Scientist: Which surface of the target does this nanobody cover?

Colleague: It covers a mostly helical face of a response regulator from Alphaproteobacteria, where leucines lie among charged and polar side chains, along with some adjoining loop residues. The structures and every effect on binding come from a model's predictions, not from measurements.

Scientist: The target sequence is: MLRVICGHVQEDFRVPDDILISVIDDDESLCLAMVGLIRSFGYRASGHGSAEAFLRSGEMARARCIVTDIHMAGLNGLELKQLLDEQECHVPVIMMTARTEEALLMRARESGALCLLQKPFPADALIGWIDKALAT

The starting nanobody, numbered sequentially along the chain with no antibody scheme, is: QVQLVESGGGLVQAGGSLRLSCAASGSNLDIFGMGWYRQAPGKQREVVATSLRRSPPEYADSVKGRFTISRDNDKNTVDLQMNNLKPEDTADYYCRAIIHLGPQDVETYWGQGTQVTVSS

Structure prediction before any mutation:
Amino acid sequence: MLRVICGHVQEDFRVPDDILISVIDDDESLCLAMVGLIRSFGYRASGHGSAEAFLRSGEMARARCIVTDIHMAGLNGLELKQLLDEQECHVPVIMMTARTEEALLMRARESGALCLLQKPFPADALIGWIDKALAT
Amino acid sequence: QVQLVESGGGLVQAGGSLRLSCAASGSNLDIFGMGWYRQAPGKQREVVATSLRRSPPEYADSVKGRFTISRDNDKNTVDLQMNNLKPEDTADYYCRAIIHLGPQDVETYWGQGTQVTVSS
Repeated sequence: MLRVICGHVQEDFRVPDDILISVIDDDESLCLAMVGLIRSFGYRASGHGSAEAFLRSGEMARARCIVTDIHMAGLNGLELKQLLDEQECHVPVIMMTARTEEALLMRARESGALCLLQKPFPADALIGWIDKALAT
Repeated sequence: QVQLVESGGGLVQAGGSLRLSCAASGSNLDIFGMGWYRQAPGKQREVVATSLRRSPPEYADSVKGRFTISRDNDKNTVDLQMNNLKPEDTADYYCRAIIHLGPQDVETYWGQGTQVTVSS
């Protein structure tokens, strides 16, 4: 039964307790903050300090959206996207960067990422793009 | 154990050319990508060119039109042809490989570097 009254505490229609958003950022404090924010909107979320850790977690097969920083010391976010494509993983990817050079924006678009967010960004921008990722 | 061995560095005059080569050693390597990075004294390591499989090569803006990356998947090698060299290209050049160790296990390997010096 769908409930008309919408609230995080009382919403029975919040169908997937198992909607997982995976967050990848080597800045631990930012990663934890984003995980907490995403959870406050009723999603499951997990944080990873590297793309390699994300891959080893097995979340590629389970996540409904991936939020990743581009600039990381190991496998970077653009390389991660290419690897996901190679493995036929079509989970939507939201990329984040502190840089906004035009060439970087074009590379992110060409990668097939859903969007590129410039840090810092407002909380509603991230959640809005996650909601859009889940609607597709 | 995967090892990357670079060669081809040296001293060259401005306007000259060099060809760097990197070979990945190991049995049955599943190489996702290879590339070249460089580090000038006192600066951070920066990407020069990358070659991921199933994608066109990518280049740093500063080297586009002058440098060409190419791979030989049978030999597990990646080459960097560097033309019209400039003094600002002076750096240690490092090979990088991204290799699958399993379906969800990827590791990045680096070579020890080869020095390129471009005199004016």

What does F32→Y + Q104→L do to the binder?

Colleague: F32, in CDR1, rests against the target's Q82, L83 and E86, while Q104, in CDR3, only grazes L55, R56, G58 and M60. The pair is predicted to impair binding severely. Y32 hydrogen-bonds to Q82 and E86 but leaves L83, and L104 meets M60 and Q87. The binder's T108 gains a hydrogen bond to E52, but its R53 loses a salt bridge to E86 and its P103 a backbone hydrogen bond to Q87. The new contacts apparently do not repay those losses, though neither edit can be blamed alone.

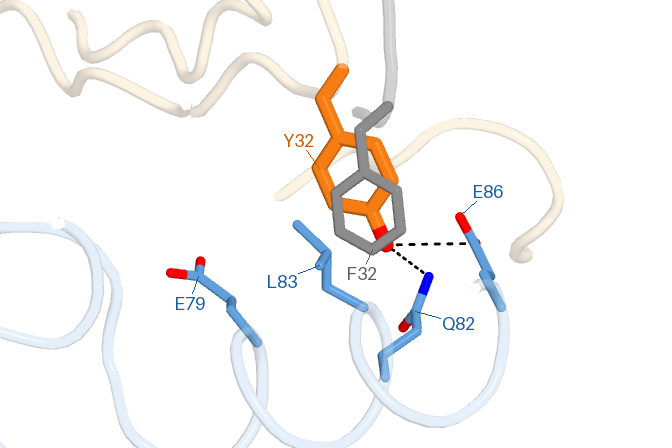
F32→Y beside the target's E79, Q82, L83 and E86, with the old side chain gray, the new one orange and target residues blue. Here and below, any dashes link polar atoms that lie close in one sampled model; the discussion ignores those that don't recur across predictions.

Scientist: What about Q104→N by itself?

Colleague: This shortens the same lightly touching glutamine by one carbon, keeping its amide. Computed binding falls steeply, and the model can no longer place the binder reliably. Such faint original contacts do not explain so large an effect.

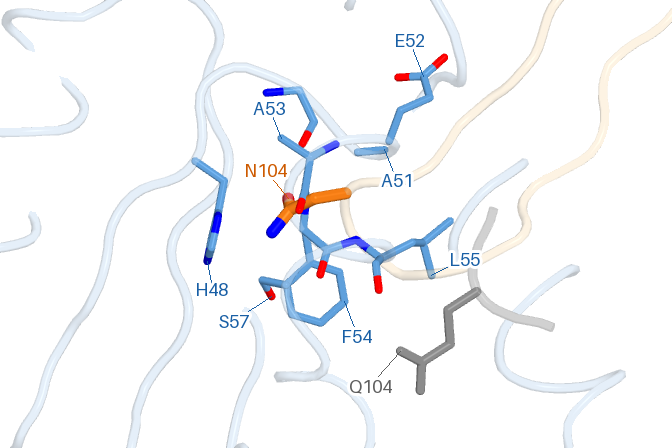
Q104→N, overlaid on the earlier pose, near target residues including E52, F54, L55 and S57.

Scientist: How does R53→L + R54→K in CDR2 fare?

Colleague: Both arginines lie against the target's E86, and R53 forms a salt bridge with it. The calculation strongly disfavors this variant and finds no dependable binding arrangement. Leucine cannot pair with a carboxylate, so losing the R53 charge is a plausible cause, although the lysine may contribute.

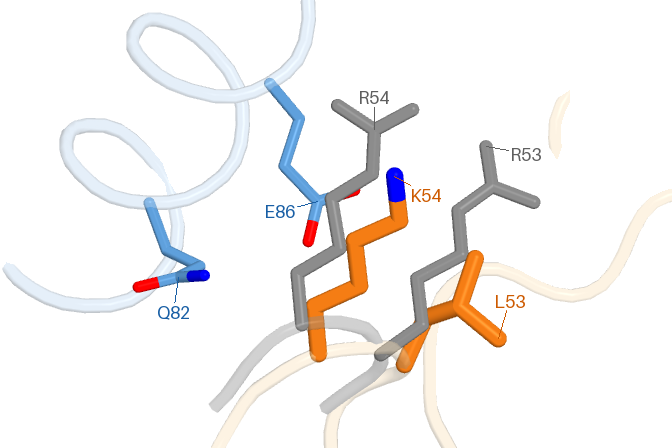
R53→L + R54→K with the target's Q82 and E86.

Scientist: And R96→L + T108→G in CDR3?

Colleague: R96 makes a salt bridge with the target's E79 and a hydrogen bond to the backbone of G74. T108 just brushes E52 and L75. Together the edits are expected to hurt badly, and the binder's position becomes uncertain. Leucine can supply neither of the arginine's polar interactions, and glycine may loosen the loop, but this variant cannot separate those effects.

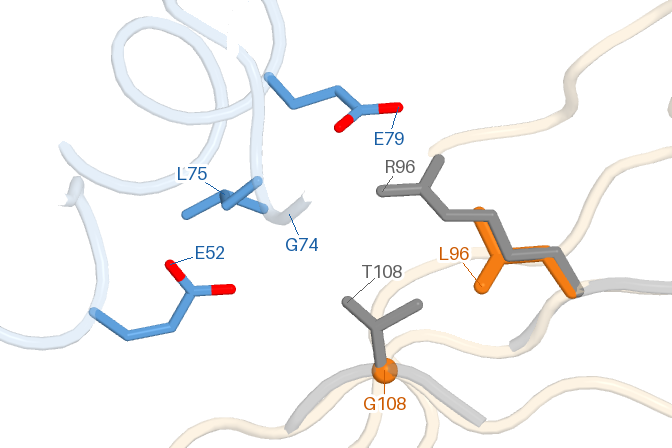
R96→L + T108→G, overlaid on the earlier pose, with the target's E52, G74, L75 and E79.

Scientist: What happens with I98→V?

Colleague: I98, also in CDR3, nestles against the target's L75 and E79, and valine is one carbon smaller. By the model, this variant is far less likely to bind, with no trustworthy placement. The isoleucine's extra reach may be needed to fill the space beside L75.

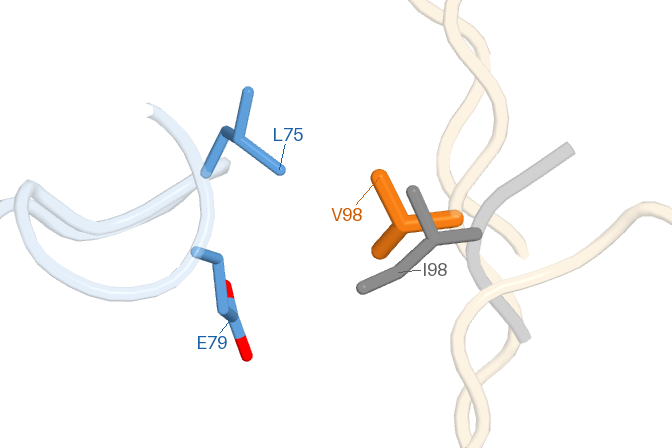
I98→V, overlaid on the earlier pose, with the target's L75 and E79.

Scientist: Suppose the edit is R53→Y.

Colleague: That replaces the arginine paired with the target's E86 and leaves R54 in place. Computed binding goes down. The tyrosine still lies against E86, and the binder's H100 gains a hydrogen bond to it, but R54 loses touch with E86 and L52 with E79. A neutral ring seems a poor substitute for a positive charge beside this glutamate.

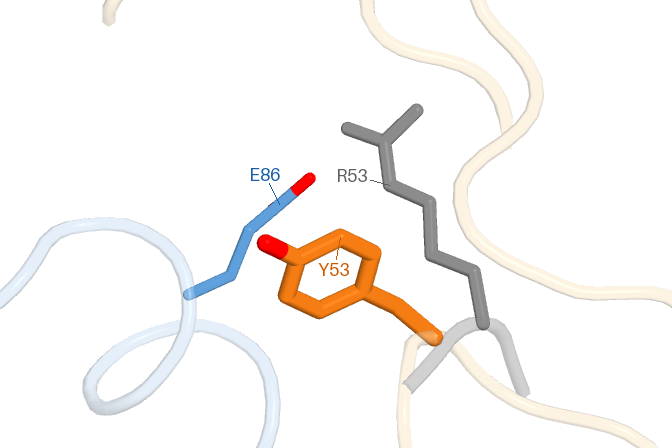
R53→Y next to the target's E86.

Scientist: What does T108→V do?

Colleague: It swaps a hydroxyl for a methyl on the threonine that skims the target's E52 and L75. This is predicted to improve binding, so the variant replaces the starting design as the running best. V108 settles against G74 and L75, although the binder's L52 slips away from E79. Valine has nearly the shape of threonine, and its nonpolar surface probably suits the leucine better.

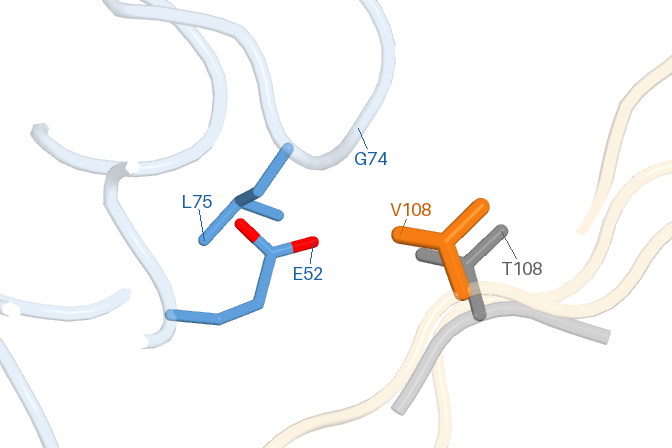
T108→V with the target's E52, G74 and L75.

Scientist: And V108→I from there?

Colleague: That adds a carbon to the valine lying on the target's G74 and L75. Predicted binding is about the same, so valine stays. Isoleucine touches the same residues, and the binder's L52 regains E79, but its V106 loses contact with L55 and L83. The extra bulk appears to shift contacts around with no net gain.

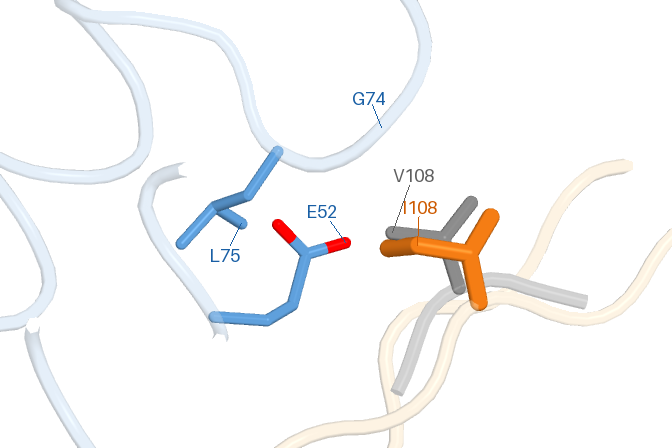
V108→I with the target's E52, G74 and L75.

Scientist: What comes of H100→Q + V108→H?

Colleague: H100, in CDR3, leans on the target's L83, and V108 covers G74 and L75. The calculation disfavors the combination. Q100 makes only glancing contact with L83, E86 and Q87, while H108 keeps the valine's partners and adds a hydrogen bond to E52. Despite some gains elsewhere, the binder's I98 loses E79, V106 loses L55, and Q104 loses a backbone hydrogen bond that the running best makes with R56. A less snug CDR3 may be the cost, and either edit could cause it.

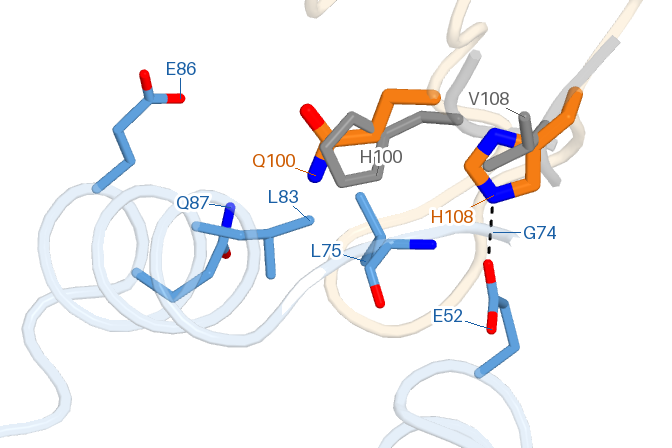
H100→Q + V108→H with the target's E52, G74, L75, L83, E86 and Q87.

Scientist: How about L52→V in the binder's CDR2?

Colleague: In the running best, that leucine sits against the target's Q82. Shortening it is expected to hurt. Valine still reaches Q82, but the binder's R54 no longer lies against E86, nor V108 against L75. Perhaps the leucine helps position its neighbors, so the cost shows up away from the edit.

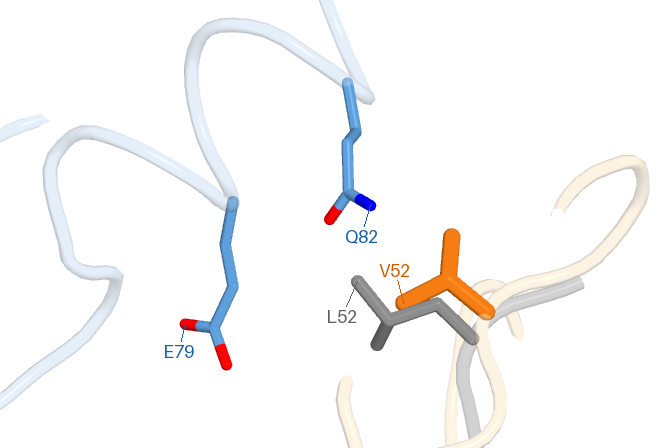
L52→V with the target's E79 and Q82.

Scientist: What is the prediction for R96→F?

Colleague: An aromatic ring replaces the arginine that bonds to the target's E79 and G74 backbone. Computed binding drops sharply, and the model settles on no convincing complex. With this edit isolated, the likely reason is that a carboxylate and a backbone carbonyl are left facing a group with no charge or hydrogen-bond donor.

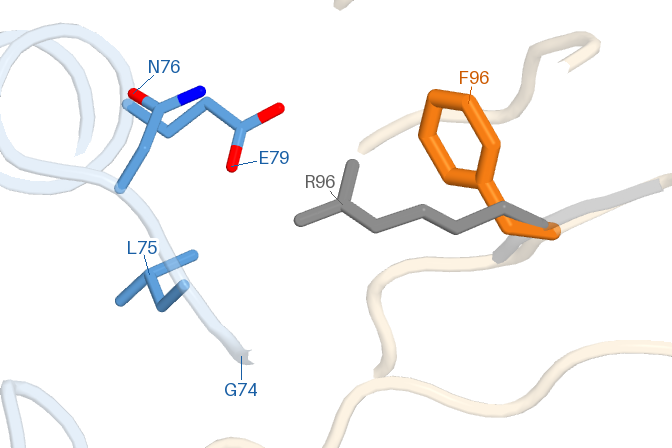
R96→F, overlaid on the earlier pose, with the target's G74, L75, N76 and E79.

Scientist: And R96→K?

Colleague: Lysine now takes over the spot facing E79 and G74. Computed binding holds roughly level, and the running best keeps its arginine. K96 makes both the salt bridge and the backbone hydrogen bond. Elsewhere, the binder's L52 regains E79, while its E58 loses a salt bridge to the target's R107. Set beside leucine and phenylalanine, this suggests that position 96 needs a long, positively charged donor, and that either kind serves.

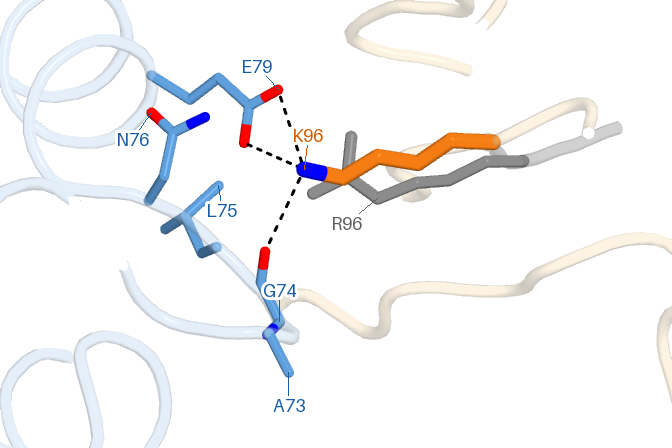
R96→K with the target's A73, G74, L75, N76 and E79.

Scientist: What does R54→G + Q104→N do?

Colleague: In the running best, R54 lies against the target's E86 and forms a salt bridge with it, and Q104 hydrogen-bonds to R56, backbone to backbone. The calculation favors this variant, which becomes the running best, with V108 retained. G54 has no lasting target contact, and N104 keeps the backbone bond. The binder's H100 trades L83 for a hydrogen bond to E86, while R53 lies less closely against E86 but keeps its salt bridge.

Glycine may let CDR2 relax or relieve crowding around E86. Still, it never appears alone, and Q104→N is strongly disfavored in the starting design, so the predicted gain belongs to the pair in this background.

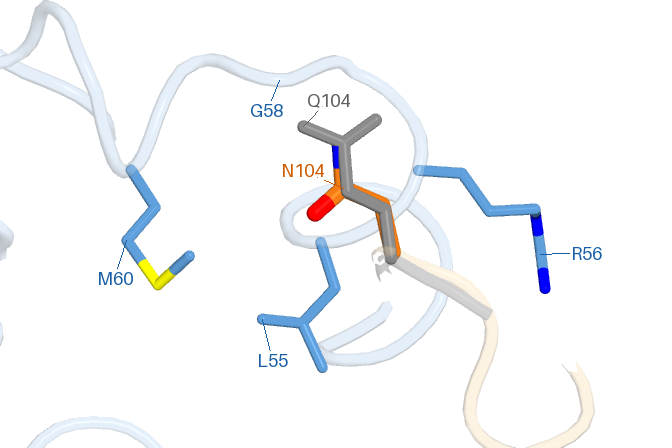
Q104→N with the target's L55, R56, G58 and M60.

Scientist: What about S55→A?

Colleague: This CDR2 serine hydrogen-bonds to the target's Q82. Removing its hydroxyl leaves predicted binding essentially unchanged, and the edit is not carried forward. Alanine hardly reaches Q82, but the backbone of the binder's R53 picks up a hydrogen bond to it, while L52 returns to E79 and H100 to L83. These contacts may compensate.

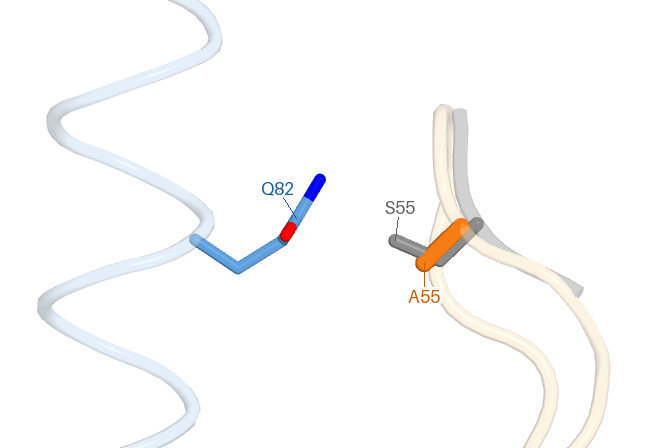
S55→A beside the target's Q82.

Scientist: And E58→D + H100→F?

Colleague: The binder's E58, in CDR2, forms a salt bridge with the target's R107, and H100 hydrogen-bonds to E86. By the model, the variant is about as likely to bind as the running best, which stays. The shorter D58 still reaches R107, and F100 rests on L83. Nonpolar contact may offset the lost hydrogen bond, though the two edits could also mask each other.

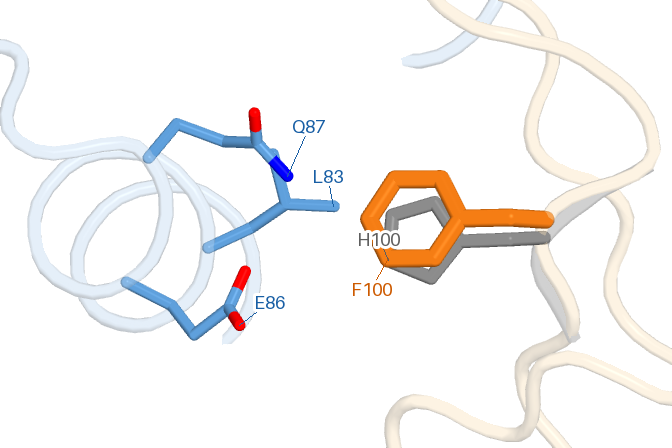
H100→F with the target's L83, E86 and Q87.

Scientist: Which design comes out best overall?

Colleague: The one carrying R54→G + Q104→N + T108→V. It is predicted to bind far better than the start, with a confidently modelled interface.

Its sequence is: QVQLVESGGGLVQAGGSLRLSCAASGSNLDIFGMGWYRQAPGKQREVVATSLRGSPPEYADSVKGRFTISRDNDKNTVDLQMNNLKPEDTADYYCRAIIHLGPNDVEVYWGQGTQVTVSS

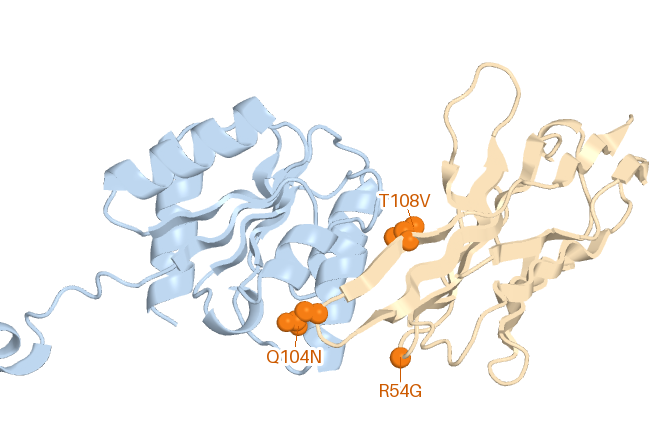
The whole final complex, with the target pale blue, the binder pale orange and side chains that differ from the start as orange spheres.

Scientist: So what does this target want from a binder?

Colleague: The predictions favor nonpolar contact with its leucines, surrounded by matched charges. On the binder, that means isoleucine at 98 and valine or isoleucine at 108 against the target's L75, with F32 on L83 and V106 on L55 and L83. It also means arginine or lysine at 96 for E79 and the G74 backbone, and arginine at 53 for E86. Acidic residues face the target's arginines, with 58 meeting R107 and D105 and E107 meeting R56, although those last two are never varied.

Positions 55, 58 and 100 allow some latitude, and glycine at 54 is favored together with asparagine at 104. The predictions argue against removing the charge at 53 or 96, shortening I98 or L52 to valine, and accepting new hydrogen bonds at the expense of the existing fit.